Engineer: The binder covers a patch of strands, loops and helix on the class IV adenylate cyclase of Ignisphaera aggregans, where charged and nonpolar side chains share the surface.

The target sequence is: MAIEYEAKVEVEDLDEIERRLRAIGAHIVDATEEEDIYIDLSPCIDMVSRDIALRIRIYRAATSDRGRYEVTYKGPRKTKDLKVRTEISVAIDDGHRLLEIFRELGFTKYITVYKRRKIYRYGVAKIFLDDVRDLGKFVEIEIENANSIEEFREMLAKILDTLNLPKQLISKSYLEMILEKHNPAPNR

The starting minibinder, 68 residues long, is: MKVILSAMYSNEKNGVDAFLLKDEKTGKIFYKVLYYKRENGSMKQIGSKKFKTEKEMYKFVKEYLKSQ

This is the structural model for those sequences.
């Protein structure tokens, strides 16, 4: 079972953070434009009470000549301030066709989150610079091979200090933030 | 593909990410830009373009950033 350790903070200026990343020797891995479609499986599955999500990602990447699609299951969060959860992802050939399948099954409610993302690597850390439509600007930090939540918190604290990032972590997902800002569209 | 080098350029209305990419299968290198327009404080990608030379890429970047 793979557990993802990540943290999110809100920022005002992604360009400044990017300049700081480059100054400390981080290097860009990719830049993507992402359309994340979160399927509501209610009433069959109460996803809110279970704290789970099903996402179809449609994205284009600087490192690819073609669009890509991915479907992800996100399991319940294990902490209040960090995004520690099981994720299961599968690359697929056609995310639009998969959405159509869900619609034919009667799951016609979904929420879409659009973002532009730059991905940097700094040692064992991946640092995501996110410009999220209708929400704002965020930095996500993911640390590969952390052996415990305590190790992750120690490494995270060092990275936040080095990049002069806010210490106040955001536990809410982009989906949750969108839902709080807008009523979900019933079928569009 | 693998990013070898990158740079960013922006002004109040527009932005560009420029990449030097290497296809690890063929060893071929080329330049690619992603270009953006600012809308309500967010950058919206409006296109991408490939170039064989750095000079051609910079010409595009300069022209795009000057466009109003």
């Amino acid at each position: 079972m793979a557990i993802e350790y990540e943290a999110k903070v809100e920022v005002e200026d992604l360009d400044e953070i990017e300049r700081r990343l480059r100054a400390i020797g981080a290097h860009i891995v990719d830049a993507t434009e992402e359309e994340d479609i979160y399927i509501d499986l209610s009433p069959c599955i109460d996803m809110v009470s279970r704290d789970i999500a099903l996402r179809i990602r449609i994205y284009r990447a600087a490192t690819s000549d073609r669009g890509r699609y991915e479907v992800t299951y996100k399991g319940p969060r294990k902490t209040k301030d960090l995004k520690v959860r099981t994720e299961i992802s599968v690359a697929i050939d056609d995310g639009h066709r998969l959405l159509e399948i869900f619609r034919e099954l009667g799951f016609t409610k979904y929420i879409t989150v659009y973002k532009r993302r730059k991905i940097y690597r700094y040692g064992v850390a991946k640092i995501f610079l996110d410009d999220v439509r209708d929400l704002g600007k965020f930095v996500e930090i993911e640390i590969e091979n952390a052996n415990s939540i305590e190790e992750f918190r120690e490494m995270l604290a060092k990275i936040l200090d080095t990049l002069n990032l806010p210490k106040q972590l955001i536990s809410k997902s982009y989906l949750e933030m969108i839902l709080e800002k807008h009523n979900p569209a019933p079928n569009r | 593909m693998k990013v070898i080098l990158s740079a960013m350029y922006s002004n109040e209305k527009n932005g560009v990410d420029a990449f030097l990419l290497k296809d690890e299968k063929t060893g071929k290198i080329f330049y690619k830009v992603l270009y953006y327009k600012r809308e309500n404080g967010s950058m919206k990608q409006i296109g991408s373009k490939k170039f064989k030379t750095e000079k051609e890429m910079y010409k595009f970047v300069k022209e795009y950033l000057k466009s109003q």

How should I read the results?

Analyst: Every structure and outcome here comes from a model's prediction rather than an experiment. Each trial modifies the best design so far and is compared with it.

Engineer: What does V3A do in the binder's first strand?

Analyst: Predicted binding is essentially unchanged, so Val3 stays. Valine rests against target Ile28, while the smaller alanine only grazes Ile28, Val29 and Thr63. That nonpolar contact seems to contribute little in this design.

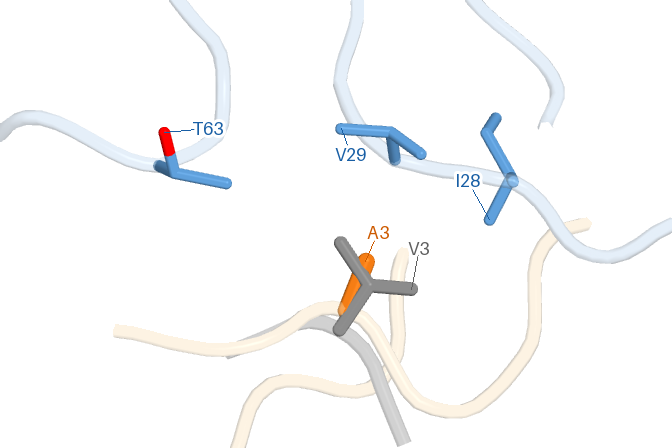
V3A is shown with the old side chain gray, the new one orange, and target Ile28, Val29 and Thr63 blue. Throughout, dashed lines are the polar contacts of just the one model drawn; the discussion ignores those that don't recur across predictions.

Engineer: And S10T, further along that strand?

Analyst: It is predicted to strengthen binding and is carried forward. Serine only brushes target Asp15, whereas threonine hydrogen-bonds to target Arg19, although binder Val3 loosens against Ile28. Threonine's branched side chain suits strands and may position the hydroxyl better.

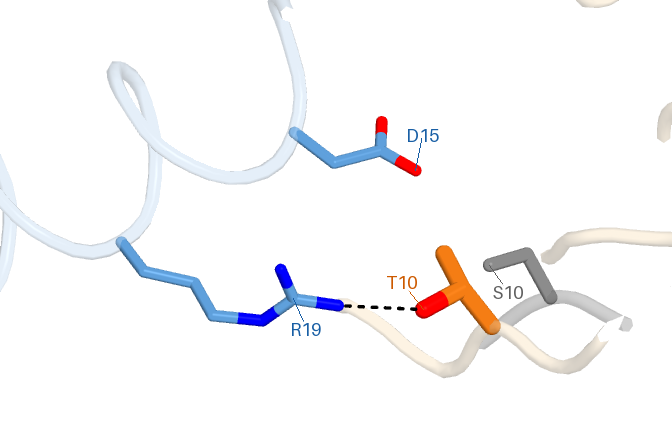
S10T is shown with target Asp15 and Arg19.

Engineer: What about R38Y in the third strand?

Analyst: Predicted binding is sharply reduced, so Arg38 remains. Arginine forms a salt bridge with Asp15 on the target's helix, and the tyrosine variant cannot be placed reliably. Losing the positive charge is a likely cause.

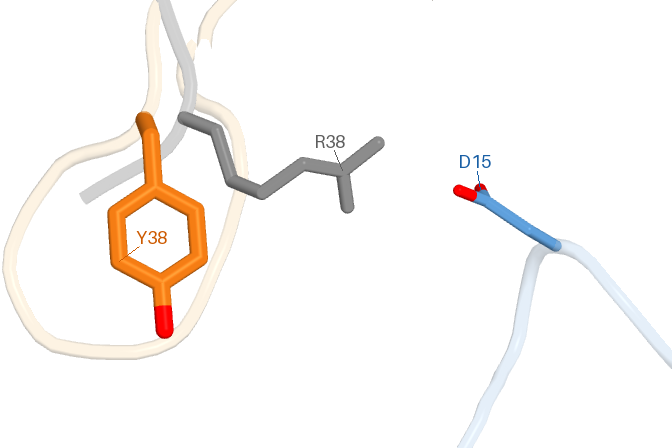
R38Y is overlaid on the earlier design's pose beside target Asp15.

Engineer: How does A7Q fare in the first strand?

Analyst: It is predicted to weaken binding and is dropped. Both residues merely skim target Arg22, so the local contacts don't explain it. Binder Thr10 loses its hydrogen bond to target Arg19, which may contribute.

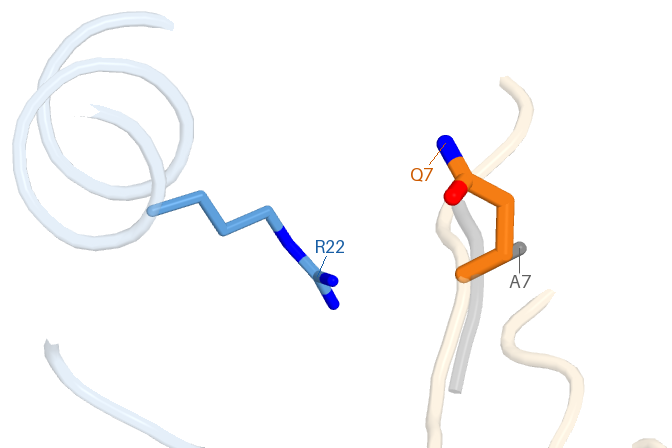
A7Q is shown with target Arg22.

Engineer: And M43R in the fourth strand?

Analyst: Predicted binding falls steeply, and the substitution is discarded. The backbone of Met43 hydrogen-bonds to target Arg116 and Asp131, but with arginine no dependable pose emerges. A positive charge so near Arg116 may be repelled.

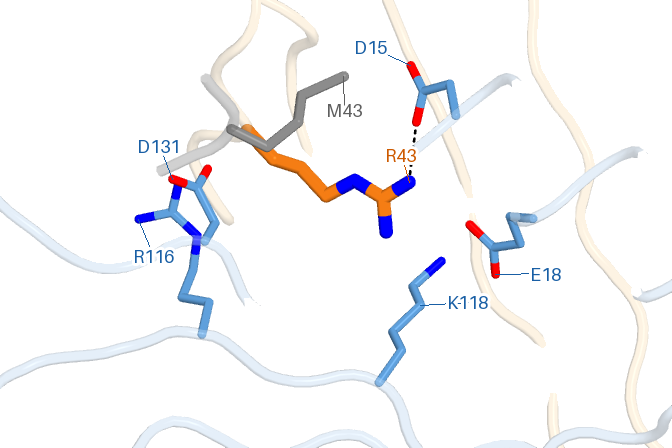
M43R is shown with target Arg116, Lys118 and Asp131.

Engineer: What happens with L34F in the third strand?

Analyst: It is predicted to weaken binding greatly, so Leu34 stays. Leucine lightly touches target Ala31 and Ala62, and the variant's placement is uncertain. A rigid aromatic ring may not fit against those alanines.

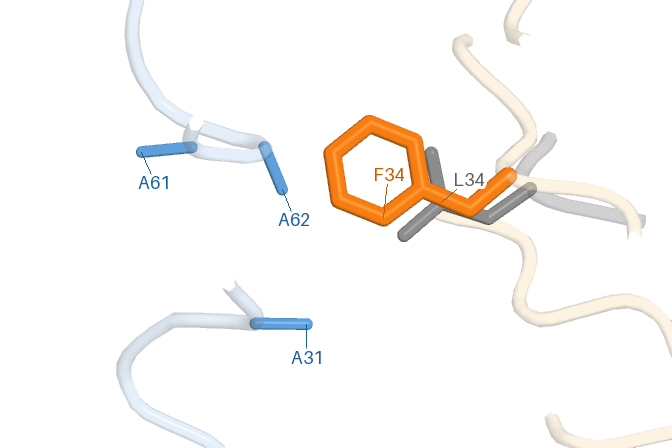
L34F is shown with target Ala31, Ala61 and Ala62.

Engineer: Suppose S6D, D17Y and F19W come together, across the first two strands?

Analyst: Predicted binding is much reduced, and none is kept. Beforehand, binder Ser6 hydrogen-bonds to target Arg22, binder Asp17 pairs with target Lys118 despite nearby Glu18, and binder Phe19 lies against target Ile28 and Ala62. The variant has no trustworthy pose. A lost salt bridge or added bulk could be responsible, but this trial cannot separate the substitutions.

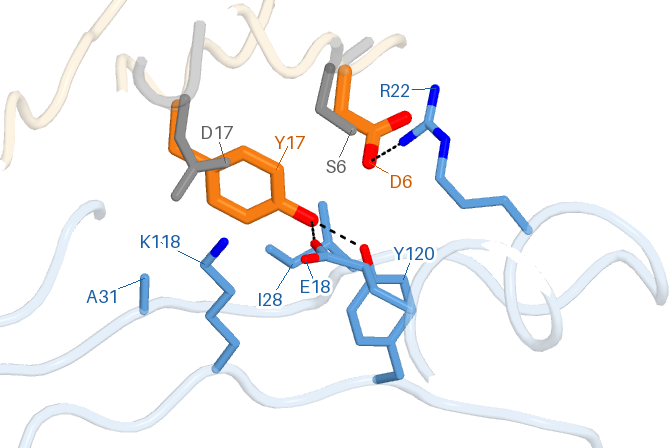
D17Y and S6D are shown with target residues including Glu18, Arg22 and Lys118.

Engineer: What does V3A do now that the binder has Thr10?

Analyst: This time predicted binding is reduced, and valine is retained. Either residue only grazes target Ile28, Val29 and Thr63, but the bond from Thr10 to target Arg19 disappears. The cost may therefore be indirect and depend on the surrounding sequence.

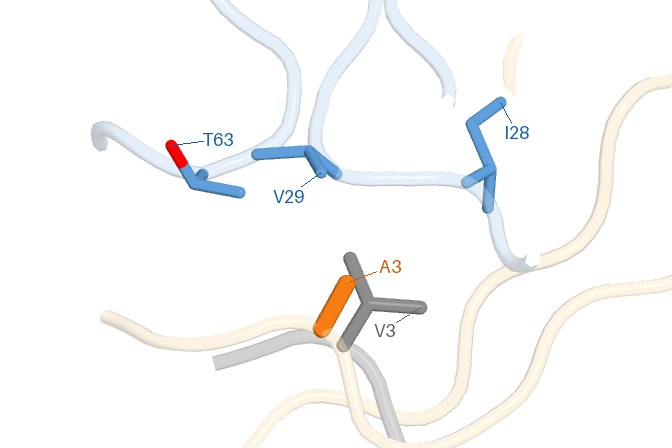
V3A is shown with target Ile28, Val29 and Thr63.

Engineer: How about T10V, L21F and Y36W, in the first, second and third strands?

Analyst: Together they are predicted to weaken binding severely and are set aside. Binder Thr10 bonds to target Arg19, Leu21 brushes target Ala62, and Tyr36 leans on target Arg116. Valine removes a hydroxyl and the other substitutions add bulk, so any of them might explain why no reliable complex emerges.

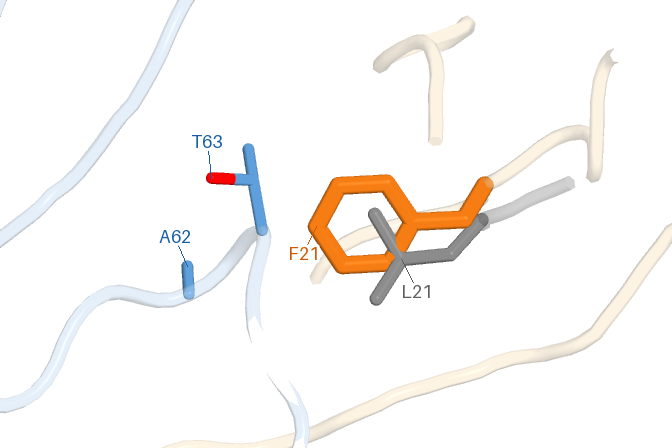
L21F is shown with target Ala62 and Thr63.

Engineer: What does M43D do in the fourth strand?

Analyst: Predicted binding is improved, making this the best design so far. Aspartate lies against target Arg116, forms a salt bridge with it, and keeps the backbone hydrogen bond to target Asp131. Binder Asp17 also gains a bridge to Arg116. These gains apparently outweigh the like charge of Asp131 and the loss of Thr10's bond to target Arg19. Taken with M43R, this suggests the site prefers negative charge.

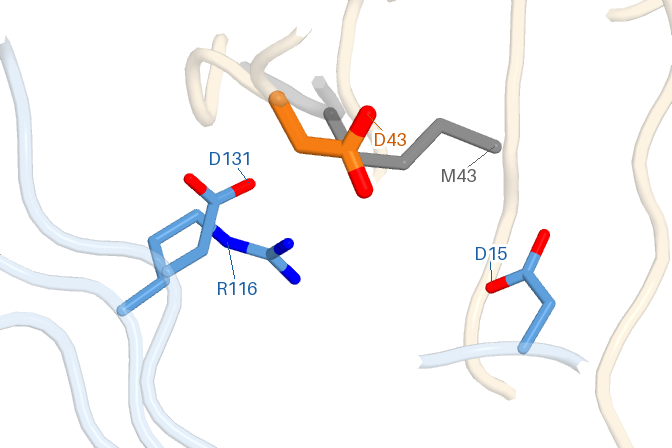
M43D is shown with target Asp15, Arg116 and Asp131.

Engineer: And M1A at the binder's tip, with V3I and L21F in the strands?

Analyst: Predicted binding drops a long way, so none carries forward. Met1 makes a backbone-to-backbone hydrogen bond with target Thr63 and nestles against Thr63 and Asp65, while binder Val3 and Leu21 make only glancing contacts. The variant cannot be positioned with confidence. L21F appears in both this combination and the previous one, but is never tested alone.

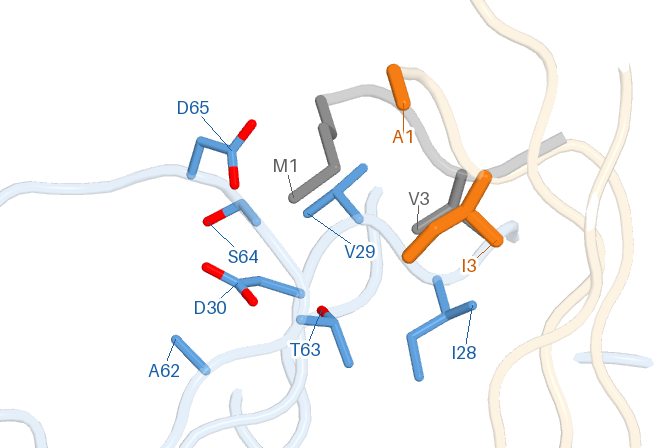
V3I and M1A are shown with target residues including Ile28, Thr63 and Asp65.

Engineer: What comes of K32F in the third strand?

Analyst: A large loss of binding is predicted, and Lys32 stays. Lysine hydrogen-bonds to the backbone of target Ala62 and Ser64 while resting against Ala62. A phenyl ring cannot donate such bonds, which plausibly explains the lack of a convincing pose.

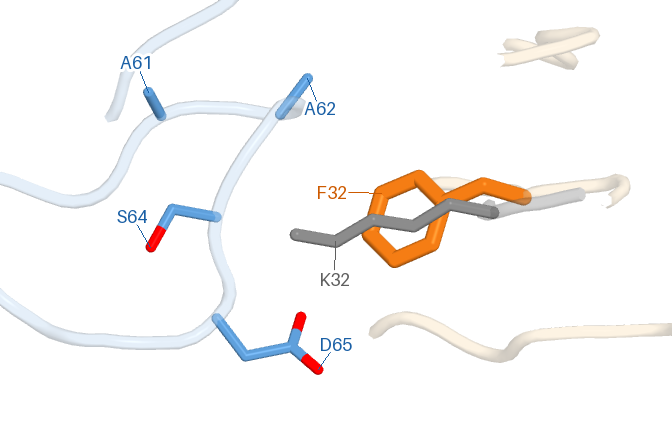
K32F is shown with target Ala61, Ala62, Ser64 and Asp65.

Engineer: What about M8P in the first strand, K25E in a loop and Y36F in the third strand?

Analyst: The set is predicted to strengthen binding, and all three are kept. Met8 contacts target Asp15 and Glu18, whereas proline sits against Glu18 and Arg22. Binder position 25 has no lasting target contact either way. Phe36 rests on target Arg116 as tyrosine does, suggesting the hydroxyl is dispensable, and binder Gln45 gains a hydrogen bond to Arg116. No single substitution can take the credit.

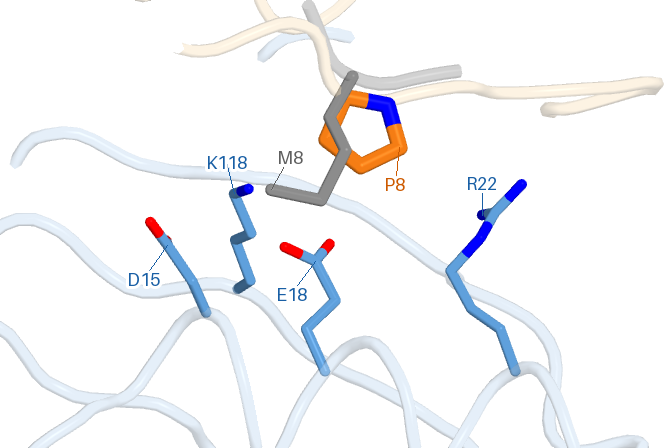
M8P is shown with target Asp15, Glu18, Arg22 and Lys118.

Engineer: And D17Q, K32I and K50N, in the second, third and fourth strands?

Analyst: Predicted binding is greatly reduced, so the set is dropped. Binder Asp17 forms salt bridges with target Arg116 and Lys118, Lys32 bonds to the target loop's backbone, and Lys50 pairs with target Asp65. All become neutral, and no secure pose remains. Lost polar contacts probably matter, though their individual shares are unknown.

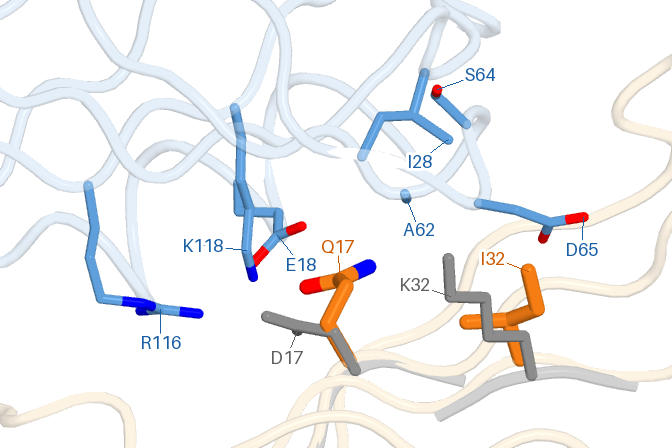
K32I and D17Q are overlaid on the earlier design's pose, with target Ala62, Ser64, Arg116 and Lys118.

Engineer: What does A7Q do now, beside binder Pro8?

Analyst: Predicted binding is about level, so Ala7 stays. Alanine skims target Arg22, and glutamine now hydrogen-bonds to it. An exposed hydrogen bond competes with water, which may be why it brings no clear gain.

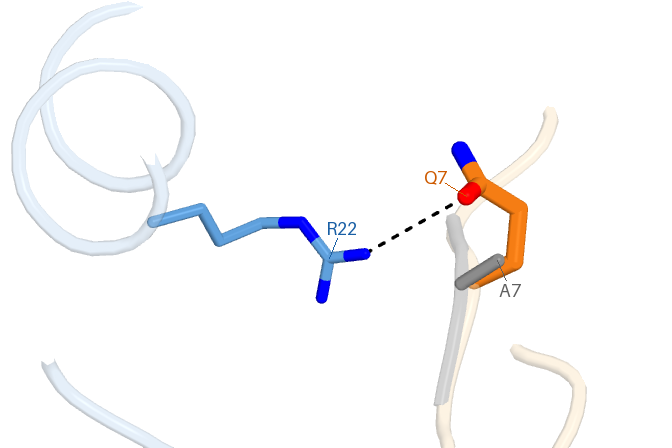
A7Q is shown with target Arg22.

Engineer: Which design is best overall?

Analyst: The one carrying M8P, S10T, K25E, Y36F and M43D. Its predicted binding is far better than the starting design's, and its interface is modelled with confidence.

Its sequence is: MKVILSAPYTNEKNGVDAFLLKDEETGKIFYKVLYFKRENGSDKQIGSKKFKTEKEMYKFVKEYLKSQ

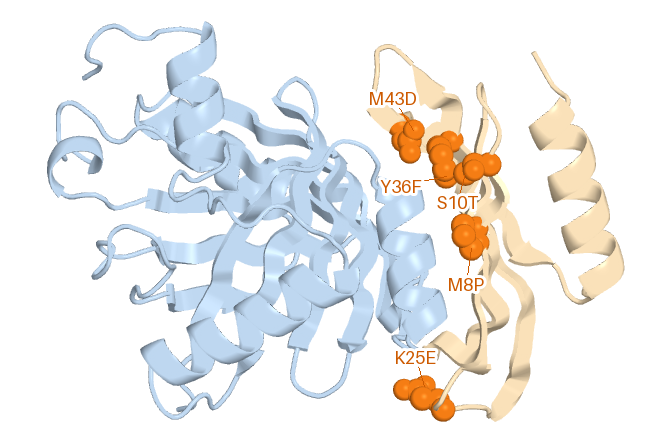
The whole final complex shows the target in pale blue and the binder in pale orange, with side chains that differ from the start as orange spheres.

Engineer: So what does this target want from a binder?

Analyst: The predictions favor surrounding target Arg116 with acidic side chains at binder positions 17 and 43, an aromatic ring at 36 and a polar Gln45. Elsewhere they favor positive residues: Arg38 for target Asp15, Lys50 for target Asp65, and Lys32 for the target's backbone at Ala62 and Ser64.

A small hydroxyl at binder position 6 bonds to target Arg22, with Pro8 fitting against the same helix. Threonine is favored over serine at 10, although its hydrogen bond does not persist. Binder Met1, Phe19 and Leu34 supply nonpolar contact across target Ile28, Ala62 and Thr63.

The predictions argue against arginine at 43, against the aromatic replacements tried at 32, 34 and 38, and against neutralizing positions 17, 32 and 50 together.